# Mutating a nanobody against the chaperone NapD

The target was the chaperone NapD from Betaproteobacteria.

Target sequence: MKIVSLVLKYLPEHTRDVQLGVEAVPGASVAHDQGDGRMLVLIEDGEGYAVSDSIIQVHHVPHVMSVTLAYEYCDDALEPEEA

Starting nanobody, numbered sequentially along the chain: QVQLQESGGGLVQPGGSLRLSCAASGFDISYNAMYWVRQAPEKGLEWVSTIFGRRGRAYYADSVKGRFTVSRDNAKNTLYLQMNSLKPEDAAQYYCAKGVFEDNRIRPAYRGQGTQVTVSS

Predicted structure:
Amino acid sequence: MKIVSLVLKYLPEHTRDVQLGVEAVPGASVAHDQGDGRMLVLIEDGEGYAVSDSIIQVHHVPHVMSVTLAYEYCDDALEPEEA
Amino acid sequence: QVQLQESGGGLVQPGGSLRLSCAASGFDISYNAMYWVRQAPEKGLEWVSTIFGRRGRAYYADSVKGRFTVSRDNAKNTLYLQMNSLKPEDAAQYYCAKGVFEDNRIRPAYRGQGTQVTVSS
Repeated sequence: MKIVSLVLKYLPEHTRDVQLGVEAVPGASVAHDQGDGRMLVLIEDGEGYAVSDSIIQVHHVPHVMSVTLAYEYCDDALEPEEA
Repeated sequence: QVQLQESGGGLVQPGGSLRLSCAASGFDISYNAMYWVRQAPEKGLEWVSTIFGRRGRAYYADSVKGRFTVSRDNAKNTLYLQMNSLKPEDAAQYYCAKGVFEDNRIRPAYRGQGTQVTVSS
């Protein structure tokens, strides 16, 4: 399974709006956010949407200042390194 | 501050079931990846499961697929692991962990004290 990883930048006063906006995008989920203006978003393959369309929709979430592709791969974003 | 408290471990027979809980505080589990990992004696940490996103997308190690189910109650900020059809090789100390994003990667951190699962033959 492929997962696209995006790093979003936003002003911290808009944290809740950005969180909710991202979670409304098909296939997108917030994987890390501490309210400090930086958010990790994961977009997965799925039915009923195209990942490319969802990436575009993330750019259009209100108050998102920038979106950077961090990486694309299976499982590495989800599995820890062995201790 | 981030705190995680695991509970629900115990002794079960092979084929039995247990449900583990992980009470989280200091952050919202809805917007952070959460993990179950385990450690058997003289072994490293083994990834068991990940859940993230408000809708609760879940992923599992091949060794537990079909037998374990991760879930959570976002209102209680609590993570669960339902373990069915337990095998002796599932015996381990089980930890929940919060994901952190560092070095362009997300990885588990902030483990709790763990809870022991023992499967007697």

All structures, and whether each mutation helped or hurt binding, were computed predictions, unchecked by experiment.

## Round 1: Gly53 to serine, Asn104 to glycine

With serine in place of Gly53 in CDR2 and glycine in place of Asn104 in CDR3, the nanobody ranked worse than the starting design. Both original residues had only grazed NapD. The serine settled against target Ser29, while binder Phe52 lost its contact there and the backbone of binder Arg54 lost a hydrogen bond to target Glu23. A side chain at 53 may have crowded the loop, though the two mutations were not separated.

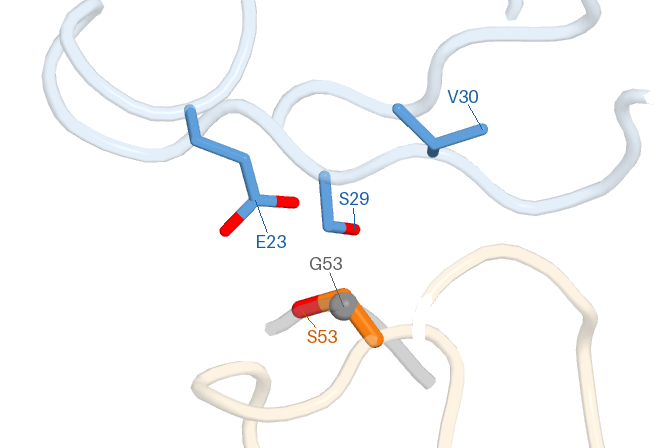
Serine (orange) in place of Gly53 (gray), with target Glu23, Ser29 and Val30 in blue. Dashes in these pictures mark polar contacts in a single prediction; some don't hold up in repeat predictions, and the text doesn't count them.

## Round 2: Arg105 to tryptophan

Tryptophan in place of Arg105 in CDR3 was predicted to be harmless but no improvement, so the starting design stayed. A salt bridge to target Glu81 gave way to packing against target Tyr71 and Ala77, plausibly an even trade.

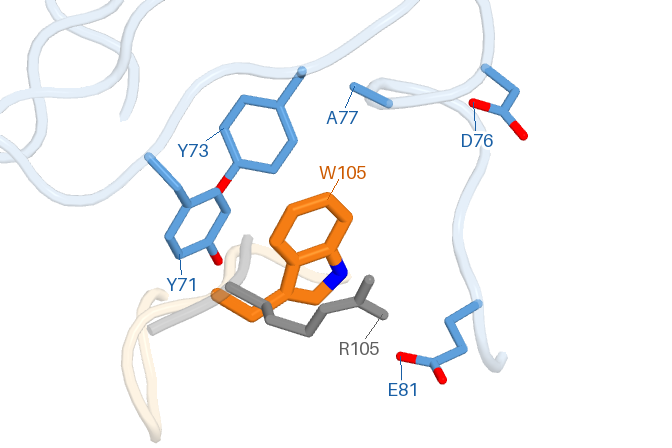
Tryptophan in place of Arg105, with target Tyr71, Ala77 and Glu81.

## Round 3: Tyr31 to leucine, Arg57 to alanine, Phe101 to serine

Leucine in place of Tyr31, alanine in place of Arg57 and serine in place of Phe101, one in each CDR, ranked far worse. Tyr31 had covered target Gln19, Glu23 and Val30, Arg57 had paired with target Glu44, and Phe101 had rested on target Val7, His32, Arg38 and Leu40. The variant could not be placed reliably on NapD. Shrinking three contact residues at once probably removed too much of the interface.

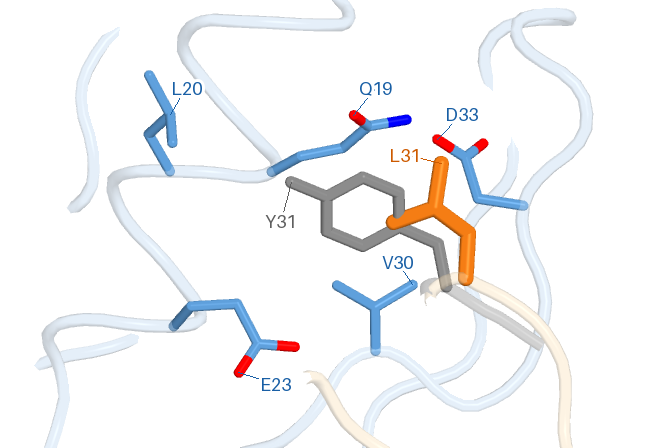
Leucine in place of Tyr31, with target Gln19, Glu23, Val30 and Asp33.

## Round 4: Arg57 to histidine, Asn104 to valine

A variant with histidine in place of Arg57 and valine in place of Asn104 underperformed the starting design in silico. The valine picked up a contact with target Ala70, and the histidine hydrogen-bonded to target Glu44 where arginine had formed a salt bridge. Histidine is shorter and mostly neutral, so the lost charge pair was a likely cost.

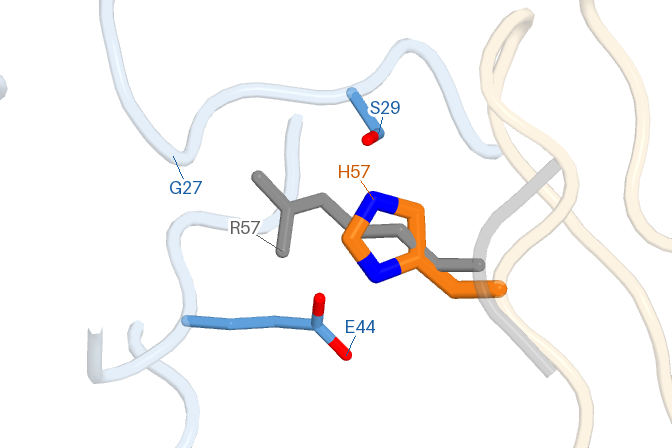
Histidine in place of Arg57, with target Gly27, Ser29 and Glu44.

## Round 5: Phe101 to leucine, Pro108 to alanine

Leucine in place of Phe101 and alanine in place of Pro108, both in CDR3, ranked better and gave the best design so far. Leucine kept the contacts with target His32 and Leu40 but gave up Val7 and Arg38. Alanine still lay against target Pro80 and added a backbone hydrogen bond to target Glu81, perhaps because it has the amide hydrogen that proline lacks.

Elsewhere, binder Gly53 gained a backbone bond to target Val30 and binder Arg107 a salt bridge to Glu81, while some packing was lost. With changes so widespread, neither mutation could take the credit alone.

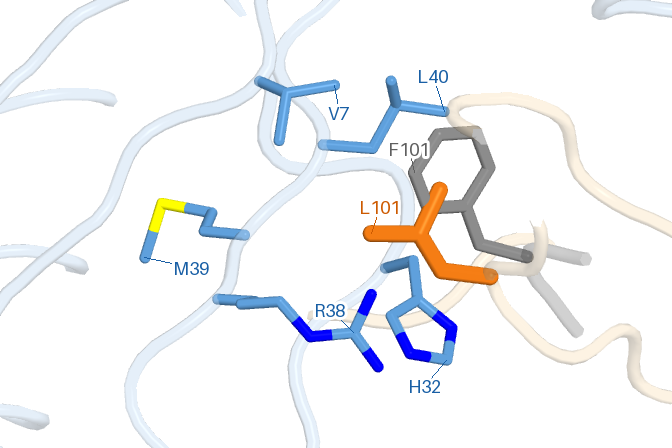
Leucine in place of Phe101, with target Val7, His32, Arg38 and Leu40.

## Round 6: Tyr31 to tryptophan, Ala33 to leucine, Asn104 to glycine

Together, tryptophan in place of Tyr31, leucine in place of Ala33 and glycine in place of Asn104 were predicted to be helpful, and all were carried forward. In CDR1, the broad indole, which can also donate a hydrogen bond, seemed to suit the target's helix: it reached Glu23 and bonded to Gln19, while its backbone gained a bond to target His32. Leu33 held target Ala31 much as alanine had. Gly104 traded packing on target Val7 for a backbone bond to target Tyr73. Their separate contributions remained unknown.

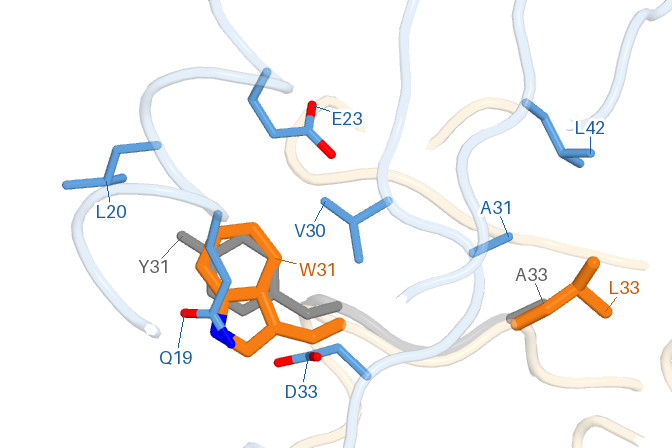
Tryptophan in place of Tyr31 and leucine in place of Ala33, with target Gln19, Glu23, Val30 and Ala31.

## Round 7: Gly53 to serine, Arg107 to isoleucine

Serine in place of Gly53, with isoleucine in place of Arg107 in CDR3, ranked far worse than the best design so far. The serine bonded to target Glu23, but glycine's backbone bond to target Val30 disappeared and binder Arg54 lost its hold on Glu23. Isoleucine leaned on target Glu81 and Ala83, which arginine had only brushed in the parent design. The disturbance at Arg54 echoed round 1, casting suspicion on the serine.

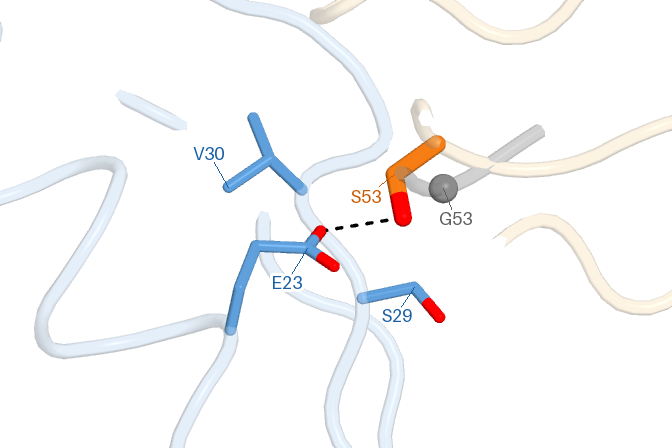
Serine in place of Gly53, with target Glu23, Ser29 and Val30.

## Round 8: Trp31 to lysine, Gly53 to histidine, Arg107 to asparagine

The combination of lysine in place of Trp31, histidine in place of Gly53 and asparagine in place of Arg107 was predicted to be very harmful. No trustworthy binding mode emerged, leaving the new contacts unknown. A flexible lysine would be a poor substitute for the indole lying over target Gln19 and Val30, and histidine may not have fitted where glycine met the target backbone.

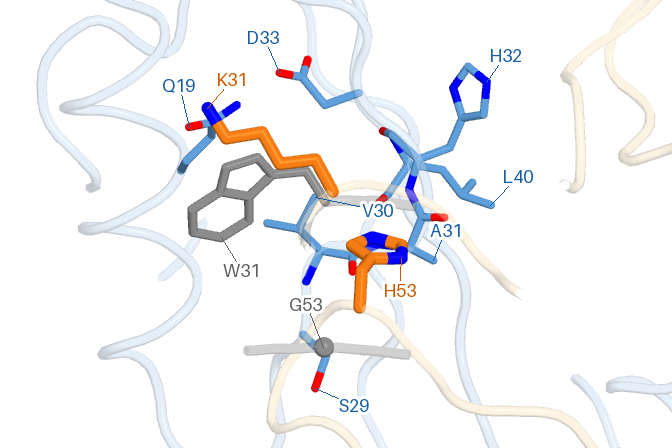
Lysine in place of Trp31 and histidine in place of Gly53, laid onto the earlier design's pose, with target Gln19, Ser29, Val30 and Asp33.

## Round 9: Asp103 to threonine, Arg105 to valine

With threonine in place of Asp103 and valine in place of Arg105, the design ranked worse. The backbone of Asp103 had bonded to target Tyr71, and Arg105 had lain against that ring while pairing with target Glu81. Neither replacement kept a lasting contact, suggesting that this stretch of CDR3 had lost its grip.

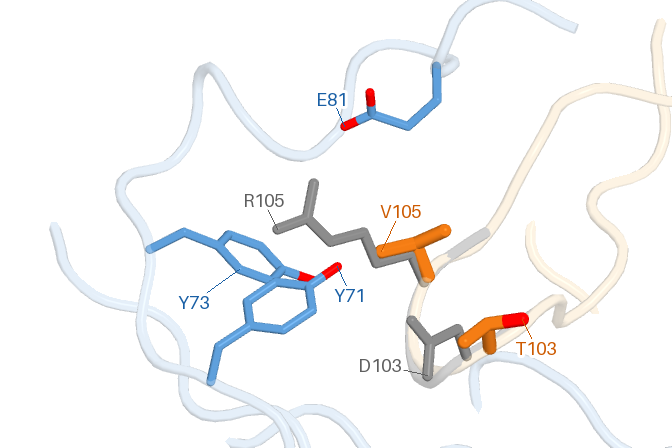
Valine in place of Arg105 and threonine in place of Asp103, with target Tyr71, Tyr73 and Glu81.

## Round 10: Tyr59 to threonine, Val100 to alanine

Threonine in place of Tyr59 in CDR2 and alanine in place of Val100 in CDR3 underperformed in silico. The tyrosine had spanned target Met1, Glu44 and Leu78 and hydrogen-bonded to Glu44, and the shorter threonine kept none of this. Binder Gly53 also lost its bond to target Val30. Position 100 only skimmed target His32 either way, so the missing ring was the likelier cause.

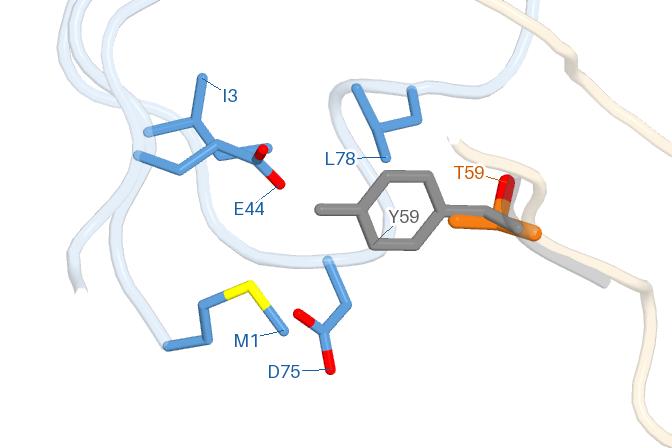
Threonine in place of Tyr59, with target Met1, Glu44 and Leu78.

## Round 11: Asn32 to threonine

On its own, threonine in place of Asn32 in CDR1 was predicted to be harmful. The asparagine side chain had hydrogen-bonded to the backbone of target Asp33, whereas threonine made only glancing contact with target Ala31 and His32. Its hydroxyl probably could not reach as far as the amide.

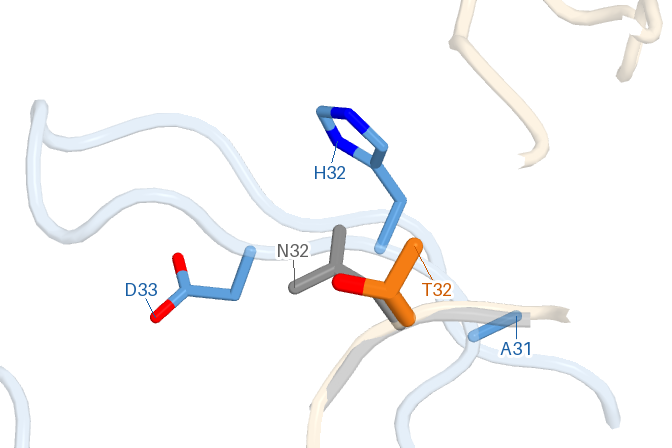
Threonine in place of Asn32, with target Ala31, His32 and Asp33.

## Round 12: Trp31 to tyrosine, Gly53 to serine, Leu101 to phenylalanine

Tyrosine in place of Trp31, serine in place of Gly53 and phenylalanine in place of Leu101 ranked far worse. Tyrosine preserved the packing at 31 but lost the hydrogen bonds to target Gln19, His32 and Asp33. Serine bonded through its side chain to target Glu23 and Val30, replacing glycine's backbone pairing. Phenylalanine regained target Val7 and Arg38, while binder Ile106 lost touch with target His32. The wider contact at 101 did not rescue a design whose backbone pairing had thinned.

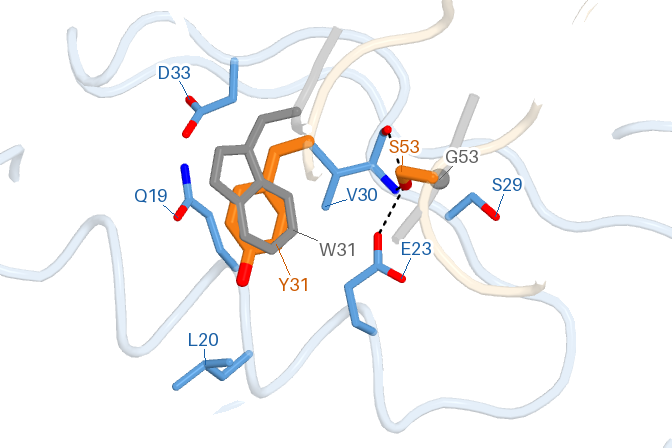
Tyrosine in place of Trp31 and serine in place of Gly53, with target Gln19, Glu23, Val30 and Asp33.

## Round 13: Arg105 to tryptophan

Tryptophan in place of Arg105, now made in the round 6 design, ranked worse. The ring kept the contact with target Tyr71 but could not supply the salt bridge to target Glu81, and binder Ile106 came away from target His32. In round 2, tryptophan had brought new packing in exchange for the charge. Here arginine already touched Tyr71, which may explain why the same mutation carried a cost.

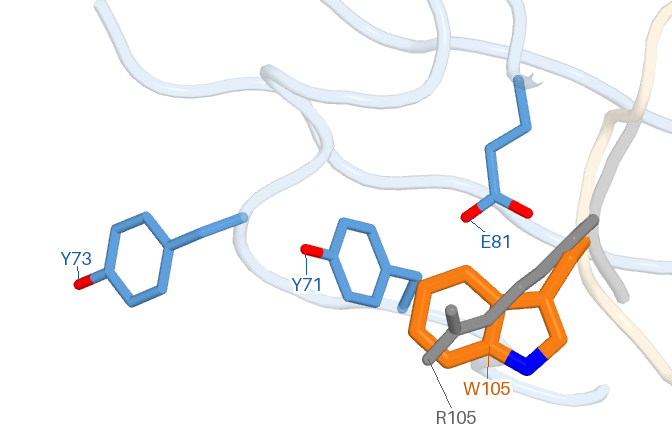
Tryptophan in place of Arg105, with target Tyr71, Tyr73 and Glu81.

## Round 14: Arg55 to histidine

Histidine in place of Arg55 in CDR2 underperformed in silico. The contacts explained little: arginine only just reached target Glu23 in this model, histidine made no stable contact, and binder Asn32 even gained a bond to target Gln34. Arg55 had formed a salt bridge with Glu23 in the starting design, so its charge may still have mattered.

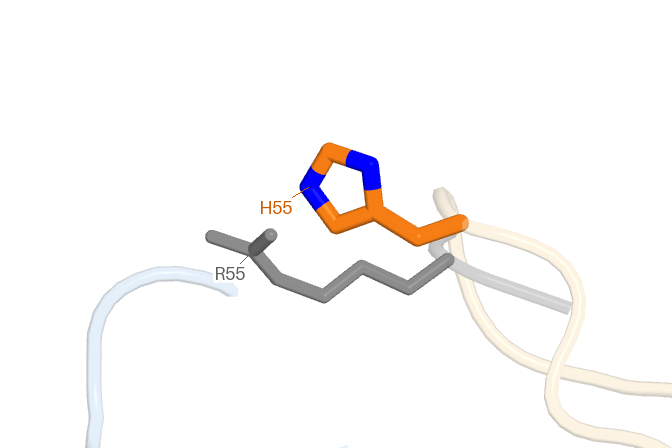
Histidine in place of Arg55, with no target residue near enough to be drawn.

## Round 15: Gly104 to isoleucine, Arg105 to tryptophan

Pairing isoleucine in place of Gly104 with tryptophan in place of Arg105 was predicted to be harmful. Isoleucine reached target Val7 but lost glycine's backbone bond to target Tyr73. Tryptophan held neither Tyr71 nor Glu81 of the target, and binder Ala108 lost its bond to Glu81. Since tryptophan alone had already ranked worse, isoleucine's share was unclear.

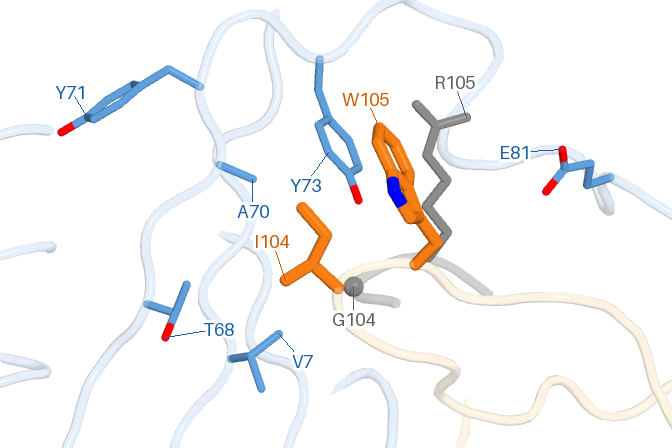
Isoleucine in place of Gly104 and tryptophan in place of Arg105, with target Val7, Tyr71, Tyr73 and Glu81.

## Round 16: Thr50 to isoleucine, Arg57 to histidine, Arg107 to serine

With isoleucine in place of Thr50 in CDR2, histidine in place of Arg57 and serine in place of Arg107, the nanobody ranked far worse. Isoleucine touched target Leu78 but had no hydroxyl to bond to its backbone as threonine had. Histidine again reduced the salt bridge with target Glu44 to a hydrogen bond, and serine lost arginine's faint contact with the target's tail. The backbone bonds from binder Gly53 and Ala108 went too, so several polar losses probably added up.

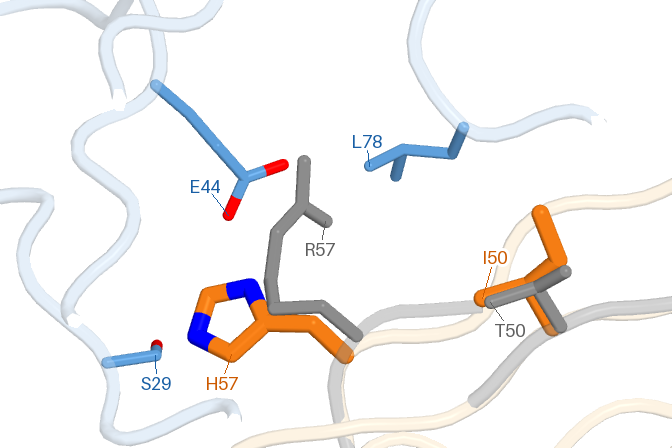
Histidine in place of Arg57 and isoleucine in place of Thr50, with target Ser29, Glu44 and Leu78.

## Round 17: Ser30 to glutamate

Glutamate in place of Ser30 in CDR1 outperformed the best design so far in silico and was kept. The contacts did not explain this: neither residue engaged NapD steadily, and binder Ala108 lost its backbone bond to target Glu81.

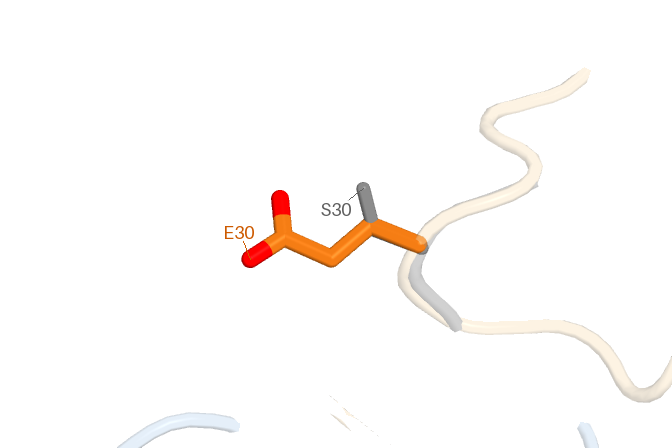
Glutamate in place of Ser30, with no target residue near enough to be drawn.

## The resulting design and what NapD wants

The round 17 design was the best overall and ranked far better than the start. Its new residues were Glu30, Trp31, Leu33, Leu101, Gly104 and Ala108.

Final sequence: QVQLQESGGGLVQPGGSLRLSCAASGFDIEWNLMYWVRQAPEKGLEWVSTIFGRRGRAYYADSVKGRFTVSRDNAKNTLYLQMNSLKPEDAAQYYCAKGVLEDGRIRAAYRGQGTQVTVSS

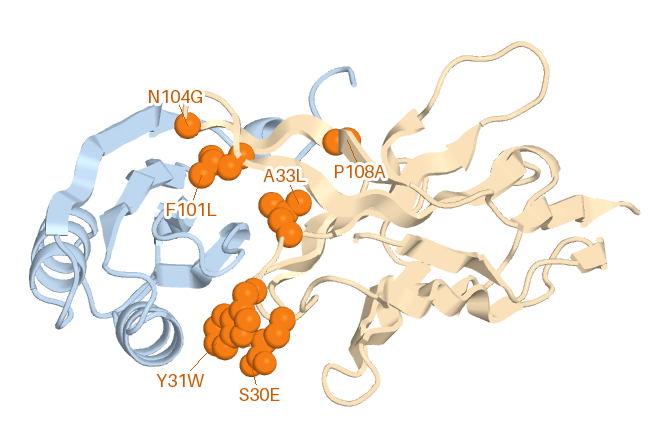
The whole final complex, with NapD pale blue, the nanobody pale orange and the side chains that differ from the start as orange spheres.

The predictions favored a binder that paired with the target backbone from Val30 to Asp33, using a large aromatic at 31, preferably tryptophan, asparagine at 32, the backbone of 33 and glycine at 53. Around this, binder Phe52 and Tyr59 covered target Leu78, binder Tyr35 and Trp47 met target Pro80, and the aliphatic binder residues Leu101 and Ile106 lay on target His32 and Leu40. The hydroxyl of binder Thr50 held the backbone of Leu78. Arginines at 55, 57 and 105 were favored opposite the target's acidic Glu23, Glu44 and Glu81, respectively.

The predictions argued against replacing those arginines, shortening Asn32 or Tyr59, or losing the ring at 31, although only positions 32, 55 and 105 among these were tested singly. Most consistently, they favored leaving position 53 without a side chain: every variant that added one, always alongside other mutations, ranked worse or far worse.